The target is a DNA-binding Lrp family transcriptional regulator from Rhizobiaceae.

Target sequence, possibly one domain of the protein: MKPIFVQLQCAPGKTYEVADAIYKKEIVSEMYSTSGDYDLLIKVYVEEGEDIGKFINDNIATVPGISRSLTTLTFNAF

Starting nanobody (VHH), numbered sequentially along the chain: QVQLQESGGGLVQAGGSLRLSCAASGRTSSIKSMAWFRQTPGKEREFVAAISLDKPIILYADSVKGRLTISRGNAKNTVSLQMNVLKPDDTAVYYCAASSRFLPSDADYWGQGTQVTVSS

The predicted pose of the binder on its target:
Amino acid sequence: MKPIFVQLQCAPGKTYEVADAIYKKEIVSEMYSTSGDYDLLIKVYVEEGEDIGKFINDNIATVPGISRSLTTLTFNAF
Amino acid sequence: QVQLQESGGGLVQAGGSLRLSCAASGRTSSIKSMAWFRQTPGKEREFVAAISLDKPIILYADSVKGRLTISRGNAKNTVSLQMNVLKPDDTAVYYCAASSRFLPSDADYWGQGTQVTVSS
Repeated sequence: MKPIFVQLQCAPGKTYEVADAIYKKEIVSEMYSTSGDYDLLIKVYVEEGEDIGKFINDNIATVPGISRSLTTLTFNAF
Repeated sequence: QVQLQESGGGLVQAGGSLRLSCAASGRTSSIKSMAWFRQTPGKEREFVAAISLDKPIILYADSVKGRLTISRGNAKNTVSLQMNVLKPDDTAVYYCAASSRFLPSDADYWGQGTQVTVSS
């Protein structure tokens, strides 16, 4: 399994509802409120060969209250 | 089953700091998260911050980011809320909450609350 990172920008006042909905998907390894243009930083482990786009669409993009998302892939750990 | 006890509230000048604490006792084995909420008269209870007890998960309301910090205390099932750069708008009763889930709409247990008053 490899980690990916997802940053979410949430509609005003909706960050905790979004965080709760994502937590209930049982995919979250780590999650934090962040400053700047995004509101949440999420670490998720995905299986090798998994379709990342489909994974995000099925588990993240379906959650109401998300305005933007940015997915960062990882390759090799040092 | 679970008792929550807040402490640390009081009167403070605008721009000042205050540290709230909450200790959980009783049958605490099912608790997975603890949180702070606050309420002013005539308004609904507002989420402030939450921390997971079993995963590295910490969340803040937008209105408090960068000023308030939730952390675990040294004692088991204890959390703190460090409150910096306090504003009159932070005046509220602060409630500790605990849940068998991460967050936050349906906490299973609530404290009696502690008053925080920020004067200008």

All structures and binding effects described here are predicted by computation, and none has been measured in the laboratory.

The variant L59Q+F102V comes out far behind the starting design in the prediction. In the starting nanobody, L59 in CDR2 rests against the target's A19, and F102 in CDR3 against the target's Y23. The swaps make the first side chain polar and the second smaller, and the variant cannot be placed reliably on the target. Either change could be responsible, and the starting design remains the current lead.

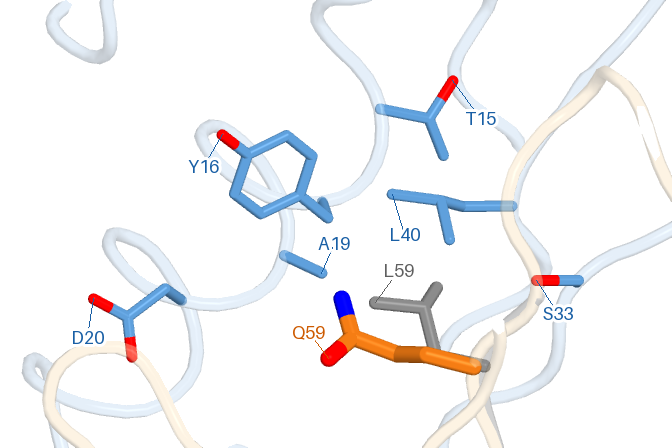
L59Q laid onto the earlier design's pose near target Y16, A19 and S33, with the old side chain in gray, the new one in orange and target residues in blue. Each close-up shows one of several predicted models, with close polar atoms joined by dashes; the text goes by what most predictions agree on, which may be fewer bonds.

L103F, in CDR3, ranks about level with the current lead. The leucine only grazes the target's D20, whereas the phenylalanine reaches the target's Y16. This new aromatic contact brings no evident gain in the present pose, and L103 is kept.

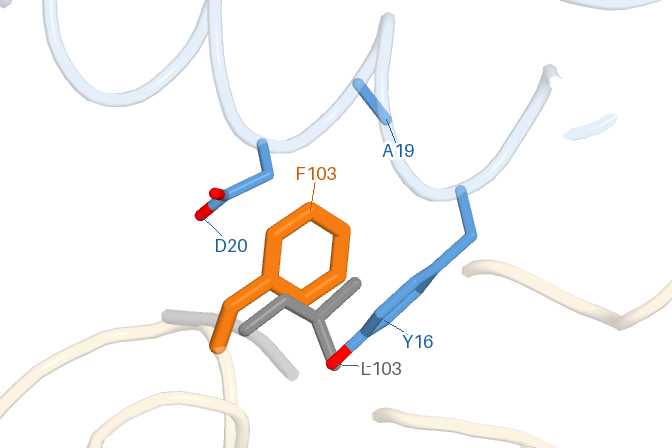
L103F with target Y16, A19 and D20.

With I58F+R101Q, the nanobody is expected to be a stronger binder. Position 58 in CDR2 keeps its backbone-to-backbone hydrogen bonds with M31 and S33 of a target strand, and its new ring also lies against Y32 between them. In CDR3, R101 has no lasting contact with the target, while Q101 just brushes the target's K24. Added aromatic packing is a plausible source of the gain, as is removing a positive charge near a lysine, but the two are not tested separately. Both swaps enter the current lead.

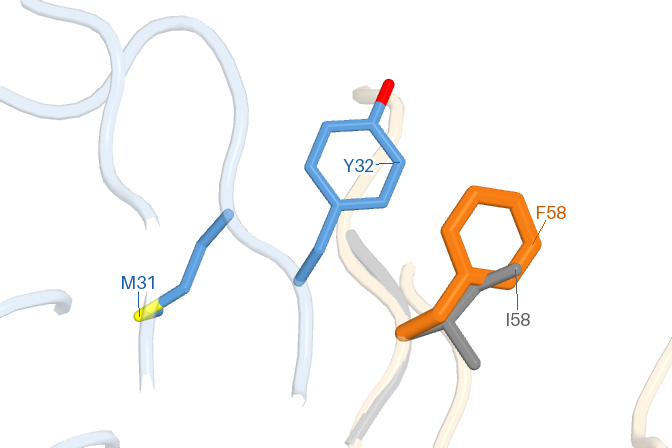
I58F with target M31 and Y32.

L59M ranks far worse than the current lead. Leucine's contact with the target's A19 gives way to a complex with no dependable binding geometry. Methionine is also hydrophobic and similar in size, so the site appears to need the branched shape of leucine as well as its nonpolar character. The swap is dropped.

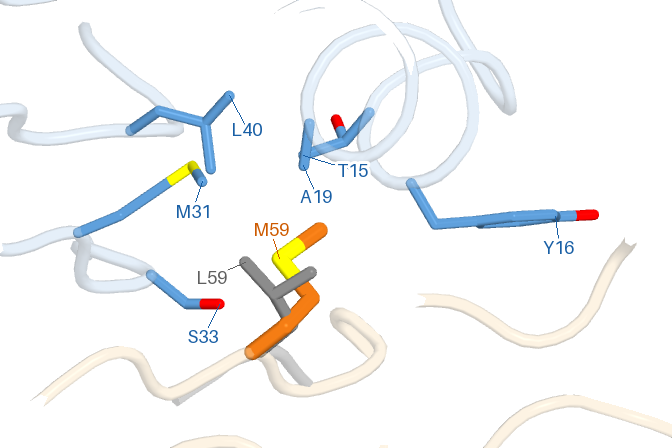
L59M with target Y16, A19, M31 and L40.

The prediction puts L59K+D106Y far behind, and the current lead is unchanged. Lysine brings a charge to the position that touches the target's A19, while D106 in CDR3 has no persistent target contact to lose. No clear docking arrangement emerges. The result with L59M makes the loss of leucine the likelier cause, although an effect of Y106 cannot be excluded.

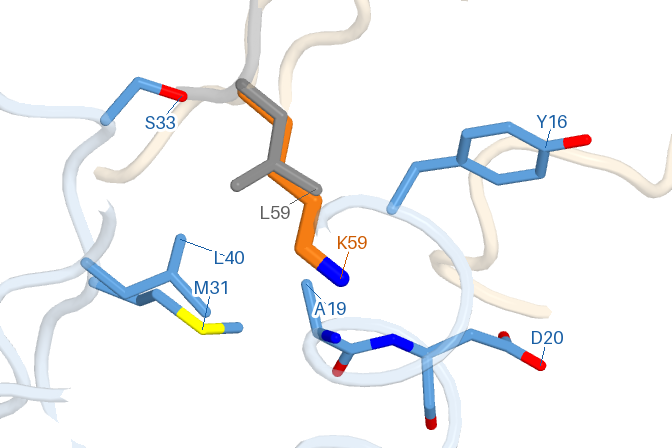
L59K laid onto the earlier design's pose near target Y16, A19, D20 and M31.

I57F comes out ahead in the prediction. The isoleucine in CDR2 touches the target's Y23, V28 and M31. Phenylalanine keeps these partners and extends to I22, S29 and E30, which suggests that the larger ring better fills the largely nonpolar space between the target's helix and strand. Nearby, the nanobody's D54 gains a hydrogen bond to Y23, and its K55 both leans on Y23 and bonds to that residue's backbone. This variant becomes the current lead.

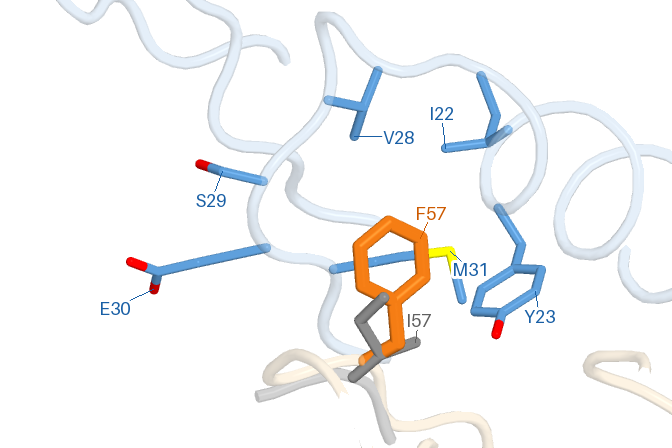
I57F with target I22, Y23, V28, S29, E30 and M31.

F102S is predicted to bind more strongly than the current lead. The phenylalanine lies against the target's A19, Y23 and M31, whereas the serine touches K24, and the interface rearranges around it. In CDR1, the backbone of K32 now hydrogen bonds to the target's Y23, and the nanobody's S33 meets the same tyrosine. Framework F37 reaches the target's Y16. The hydrogen bonds from D54 and K55 to Y23 are lost, as is the contact of F57 with I22.

In the new pose, the nanobody's L103 sits against Y16, A19, D20 and Y23 of the target helix. Removing the bulky ring at 102 may therefore let the neighboring leucine and CDR1 settle more closely onto the target. The swap is carried forward.

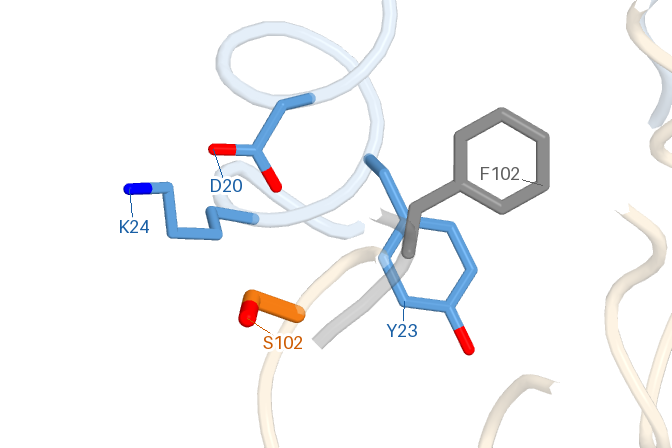
F102S with target D20, Y23 and K24, with the old binder laid onto the new pose.

S52N, in CDR2, falls far behind in the prediction and is not kept. The serine touches the target's Y23 and hydrogen bonds to it, but with asparagine the complex has no well-defined arrangement. An amide may be poorly matched to this spot beside the tyrosine, though the contacts do not explain so large an effect.

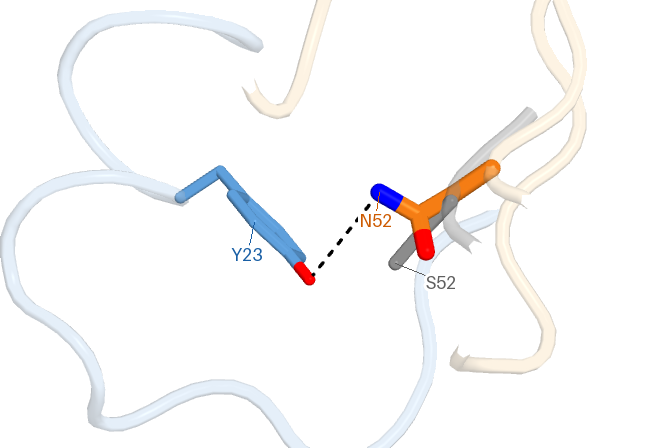
S52N with target Y23.

S102E+L103W ranks far worse than the current lead, which is retained. Position 102 moves from the target's K24 to Y23, where the glutamate forms a hydrogen bond. The tryptophan keeps A19, D20 and Y23 and reaches M31, but lacks the leucine's contact with Y16 and its backbone hydrogen bond to D20. Elsewhere, F57 gains the target's S29 and E30, and framework D62 bonds to T15. However, the nanobody's K32 and S33 leave Y23, and F37 leaves Y16. The larger pair seems to undo the fit that came with F102S, with neither swap singled out.

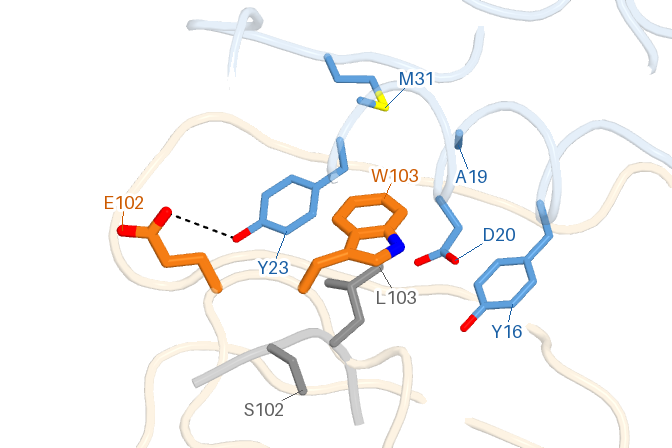
L103W and S102E with target Y16, A19, D20, Y23 and M31, with the old binder laid onto the new pose.

L103I is expected to be a much weaker binder. In place of leucine's broad contact with the target's Y16, A19, D20 and Y23, the prediction finds no trustworthy placement. Isoleucine has the same atoms but branches closer to the backbone, so shape probably matters greatly now that this position lies against the helix. Leucine stays.

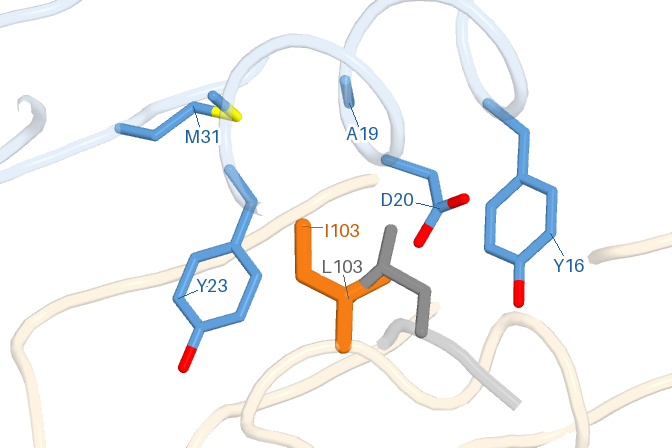
L103I with target Y16, A19, D20, Y23 and M31.

For L103H, the prediction is far worse than for the current lead, and the swap is discarded. How the variant would sit on the target is left uncertain. A flat, polar imidazole is probably a poor substitute for leucine against the methyl group of the target's A19 and the flanking rings of Y16 and Y23.

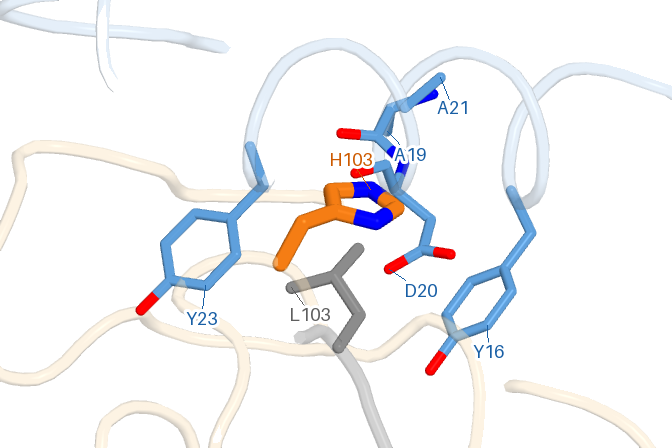
L103H laid onto the earlier design's pose near target Y16, A19, D20 and Y23.

L103M also comes out far behind in the prediction. Methionine still touches the target's A19, D20 and Y23, but loses Y16 and the backbone hydrogen bond to D20. The nanobody's S102 now touches and bonds to Y23, and F57 gains E30, while K32 and S33 lose Y23 and F37 loses Y16. These losses mirror those of S102E+L103W, suggesting that leucine helps hold the wider interface in register. The current lead stands.

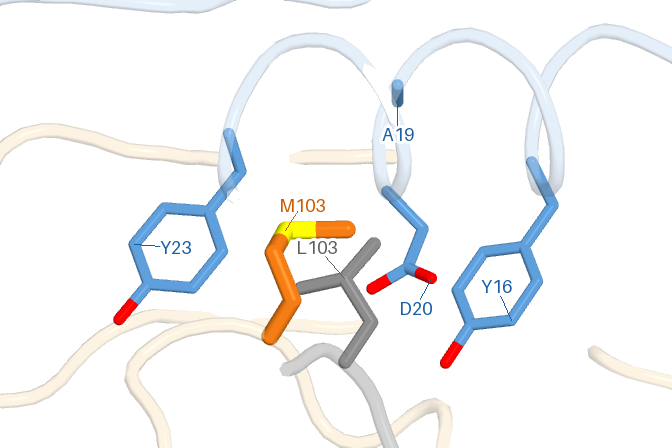
L103M with target Y16, A19, D20 and Y23.

L59N ranks far below the current lead and is set aside. By this stage, L59 is nestled against the target's Y16, A19 and M31, and the asparagine variant has no settled position on the target. Asparagine branches much as leucine does but is polar. Taken with L59M, this suggests that neither shape nor hydrophobicity is enough by itself.

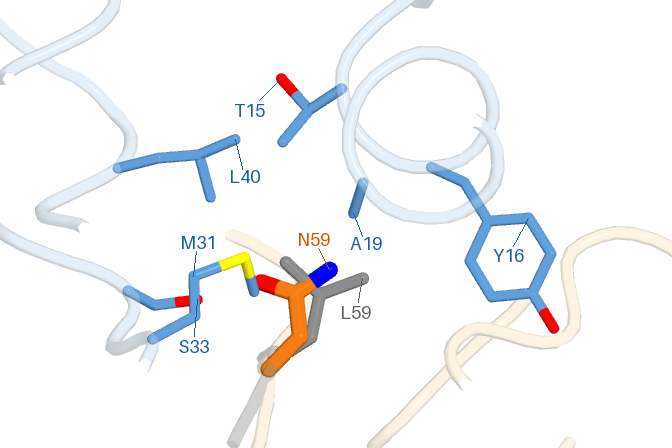
L59N laid onto the earlier design's pose near target Y16, A19 and M31.

S52F leaves the prediction essentially unchanged. The ring maintains contact with the target's Y23 but cannot make the serine's hydrogen bond. The nanobody's D54 now touches and bonds to that tyrosine, and F57 gains E30. In exchange, K32 and S33 of CDR1 lose Y23, and L59 loses M31. The gains and losses appear to cancel, so neither small size nor the hydroxyl seems essential at 52, and bulk alone cannot account for the S52N result. The current lead keeps its serine.

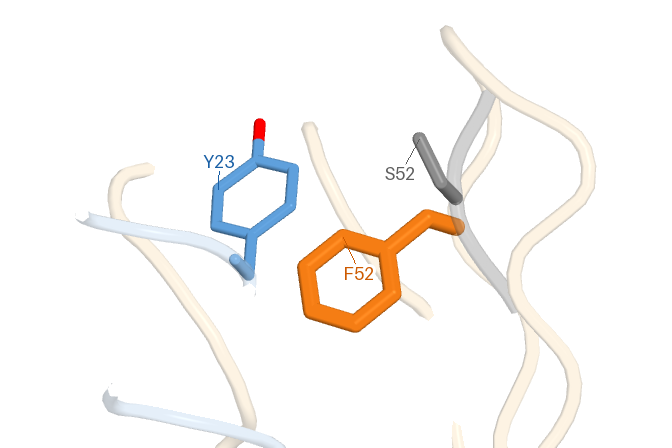
S52F with target Y23.

With F57Y, the nanobody is expected to bind far more weakly. F57 lies among the target's A19, Y23, V28 and M31, and adding a single hydroxyl leaves the complex without a reliable pose. The hydroxyl may crowd this mostly nonpolar pocket or be buried without a hydrogen-bonding partner. Phenylalanine is retained.

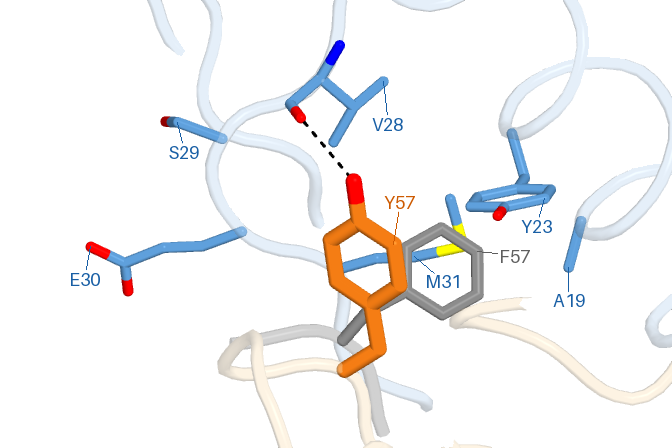
F57Y with target A19, Y23, V28 and M31.

K55M, in CDR2, ranks far worse and is not carried forward. The lysine hydrogen bonds to the backbone of the target's V28, whereas methionine makes only nonpolar contact with Y23 and V28. The nanobody's S33 also loses Y23, and L59 loses M31. The lysine's amino group probably pins this part of the loop in a way that added packing cannot replace.

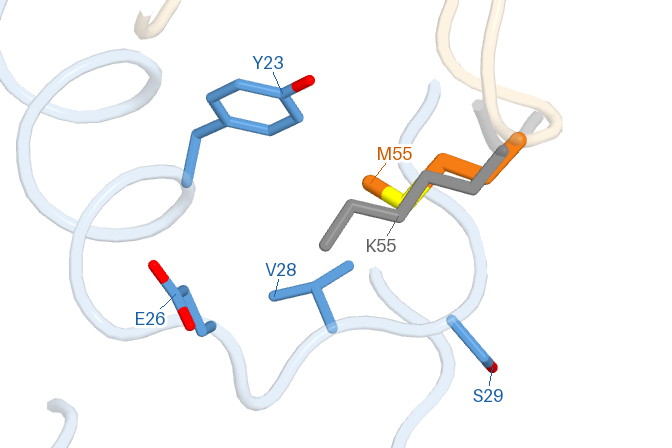
K55M with target Y23, E26, V28 and S29.

P104Y, in CDR3, comes out behind in the prediction. The proline backbone hydrogen bonds to the target's Y16, while the tyrosine rests against Y16 and makes its backbone bond to D20 instead. F57 picks up the target's I22, S29 and E30, but the nanobody's S33 loses Y23, F37 loses Y16, and S52 loses its hydrogen bond to Y23. Proline may help by restraining the loop next to L103, and it stays in the current lead.

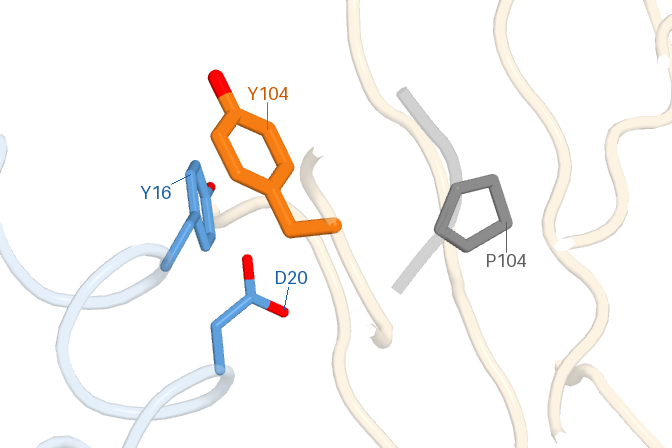
P104Y with target Y16 and D20, with the old binder laid onto the new pose.

P56L+S102R is expected to be a weaker binder than the current lead. Leucine at 56 in CDR2 preserves both the contact with the target's E30 and the backbone pairing with M31. Arginine at 102 shifts from K24 to Y23, touching it and bonding to it through the backbone. F57 gains S29 and E30, and D62 bonds to the backbone of the target's G13, but the hydrogen bonds from K32 and S52 to Y23 disappear, along with the CDR1 S33 contact. A long side chain at 102 may displace these partners, although a cost from losing the proline is also possible. Neither swap is adopted.

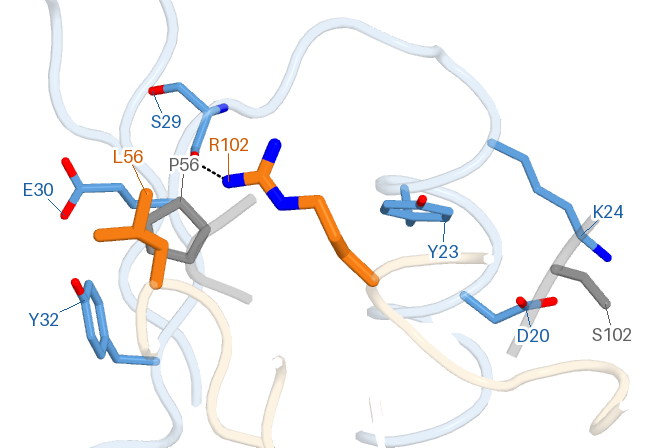
P56L and S102R with target Y23, K24, E30 and Y32.

F58R+L103A ranks far worse than the current lead, which stays in place. Arginine replaces the ring that lies against the target's Y32, and alanine removes most of the side chain that spans Y16, A19, D20 and Y23. The variant cannot be docked with any certainty. The sensitivity of position 103 could suffice to explain this, so the effect of R58 remains unknown.

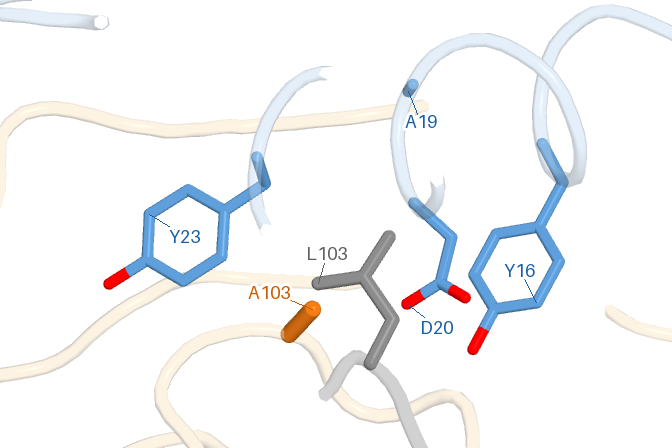
L103A with target Y16, A19, D20 and Y23.

The best design overall carries I57F+I58F+R101Q+F102S. It ranks far better than the starting nanobody, and its interface is predicted with confidence.

Final sequence: QVQLQESGGGLVQAGGSLRLSCAASGRTSSIKSMAWFRQTPGKEREFVAAISLDKPFFLYADSVKGRLTISRGNAKNTVSLQMNVLKPDDTAVYYCAASSQSLPSDADYWGQGTQVTVSS

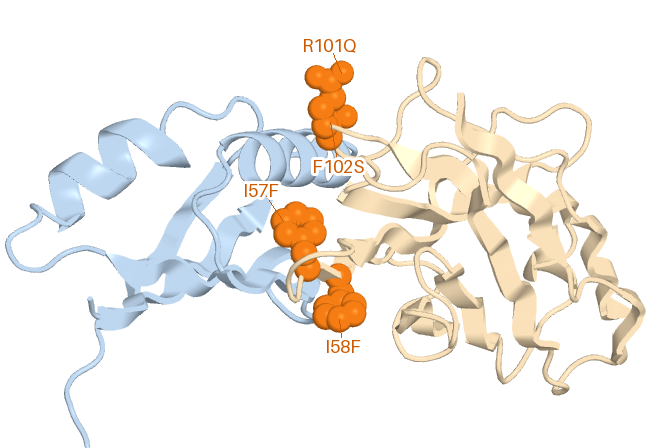
The whole final complex, with the target in pale blue, the nanobody in pale orange and the side chains that differ from the start as orange spheres.

The predictions favor a binder that pairs with the target's strand while covering the neighboring helix. In CDR2, the backbones of P56 and F58 bond to the target's M31, and those of F58 and framework Y60 to the target's S33. Phenylalanine at 58 also covers Y32, though its benefit is seen only together with R101Q. Position 57 is best served by a nonpolar aromatic ring among A19, Y23, V28 and M31, and position 59 by leucine against Y16, A19 and M31. Lysine is preferred at 55, where it bonds to the backbone of V28.

Along the helix, the predictions favor a small serine at 102, leucine at 103 and proline at 104. This arrangement lets L103 span the target's Y16 to Y23, with framework F37 and F47 against Y16 and the nanobody's K32, S33 and S52 around Y23. Position 52 accepts serine or phenylalanine.

The changes to avoid are replacing L59, replacing L103 once S102 is present, adding a hydroxyl at 57, and introducing asparagine at 52, methionine at 55 or tyrosine at 104. Long charged side chains at 102 also look unfavorable, although they appear only in paired swaps. Even conservative substitutions can carry a large predicted cost on this surface, and new contacts tend not to help when they displace those already made with the target's Y16 and Y23.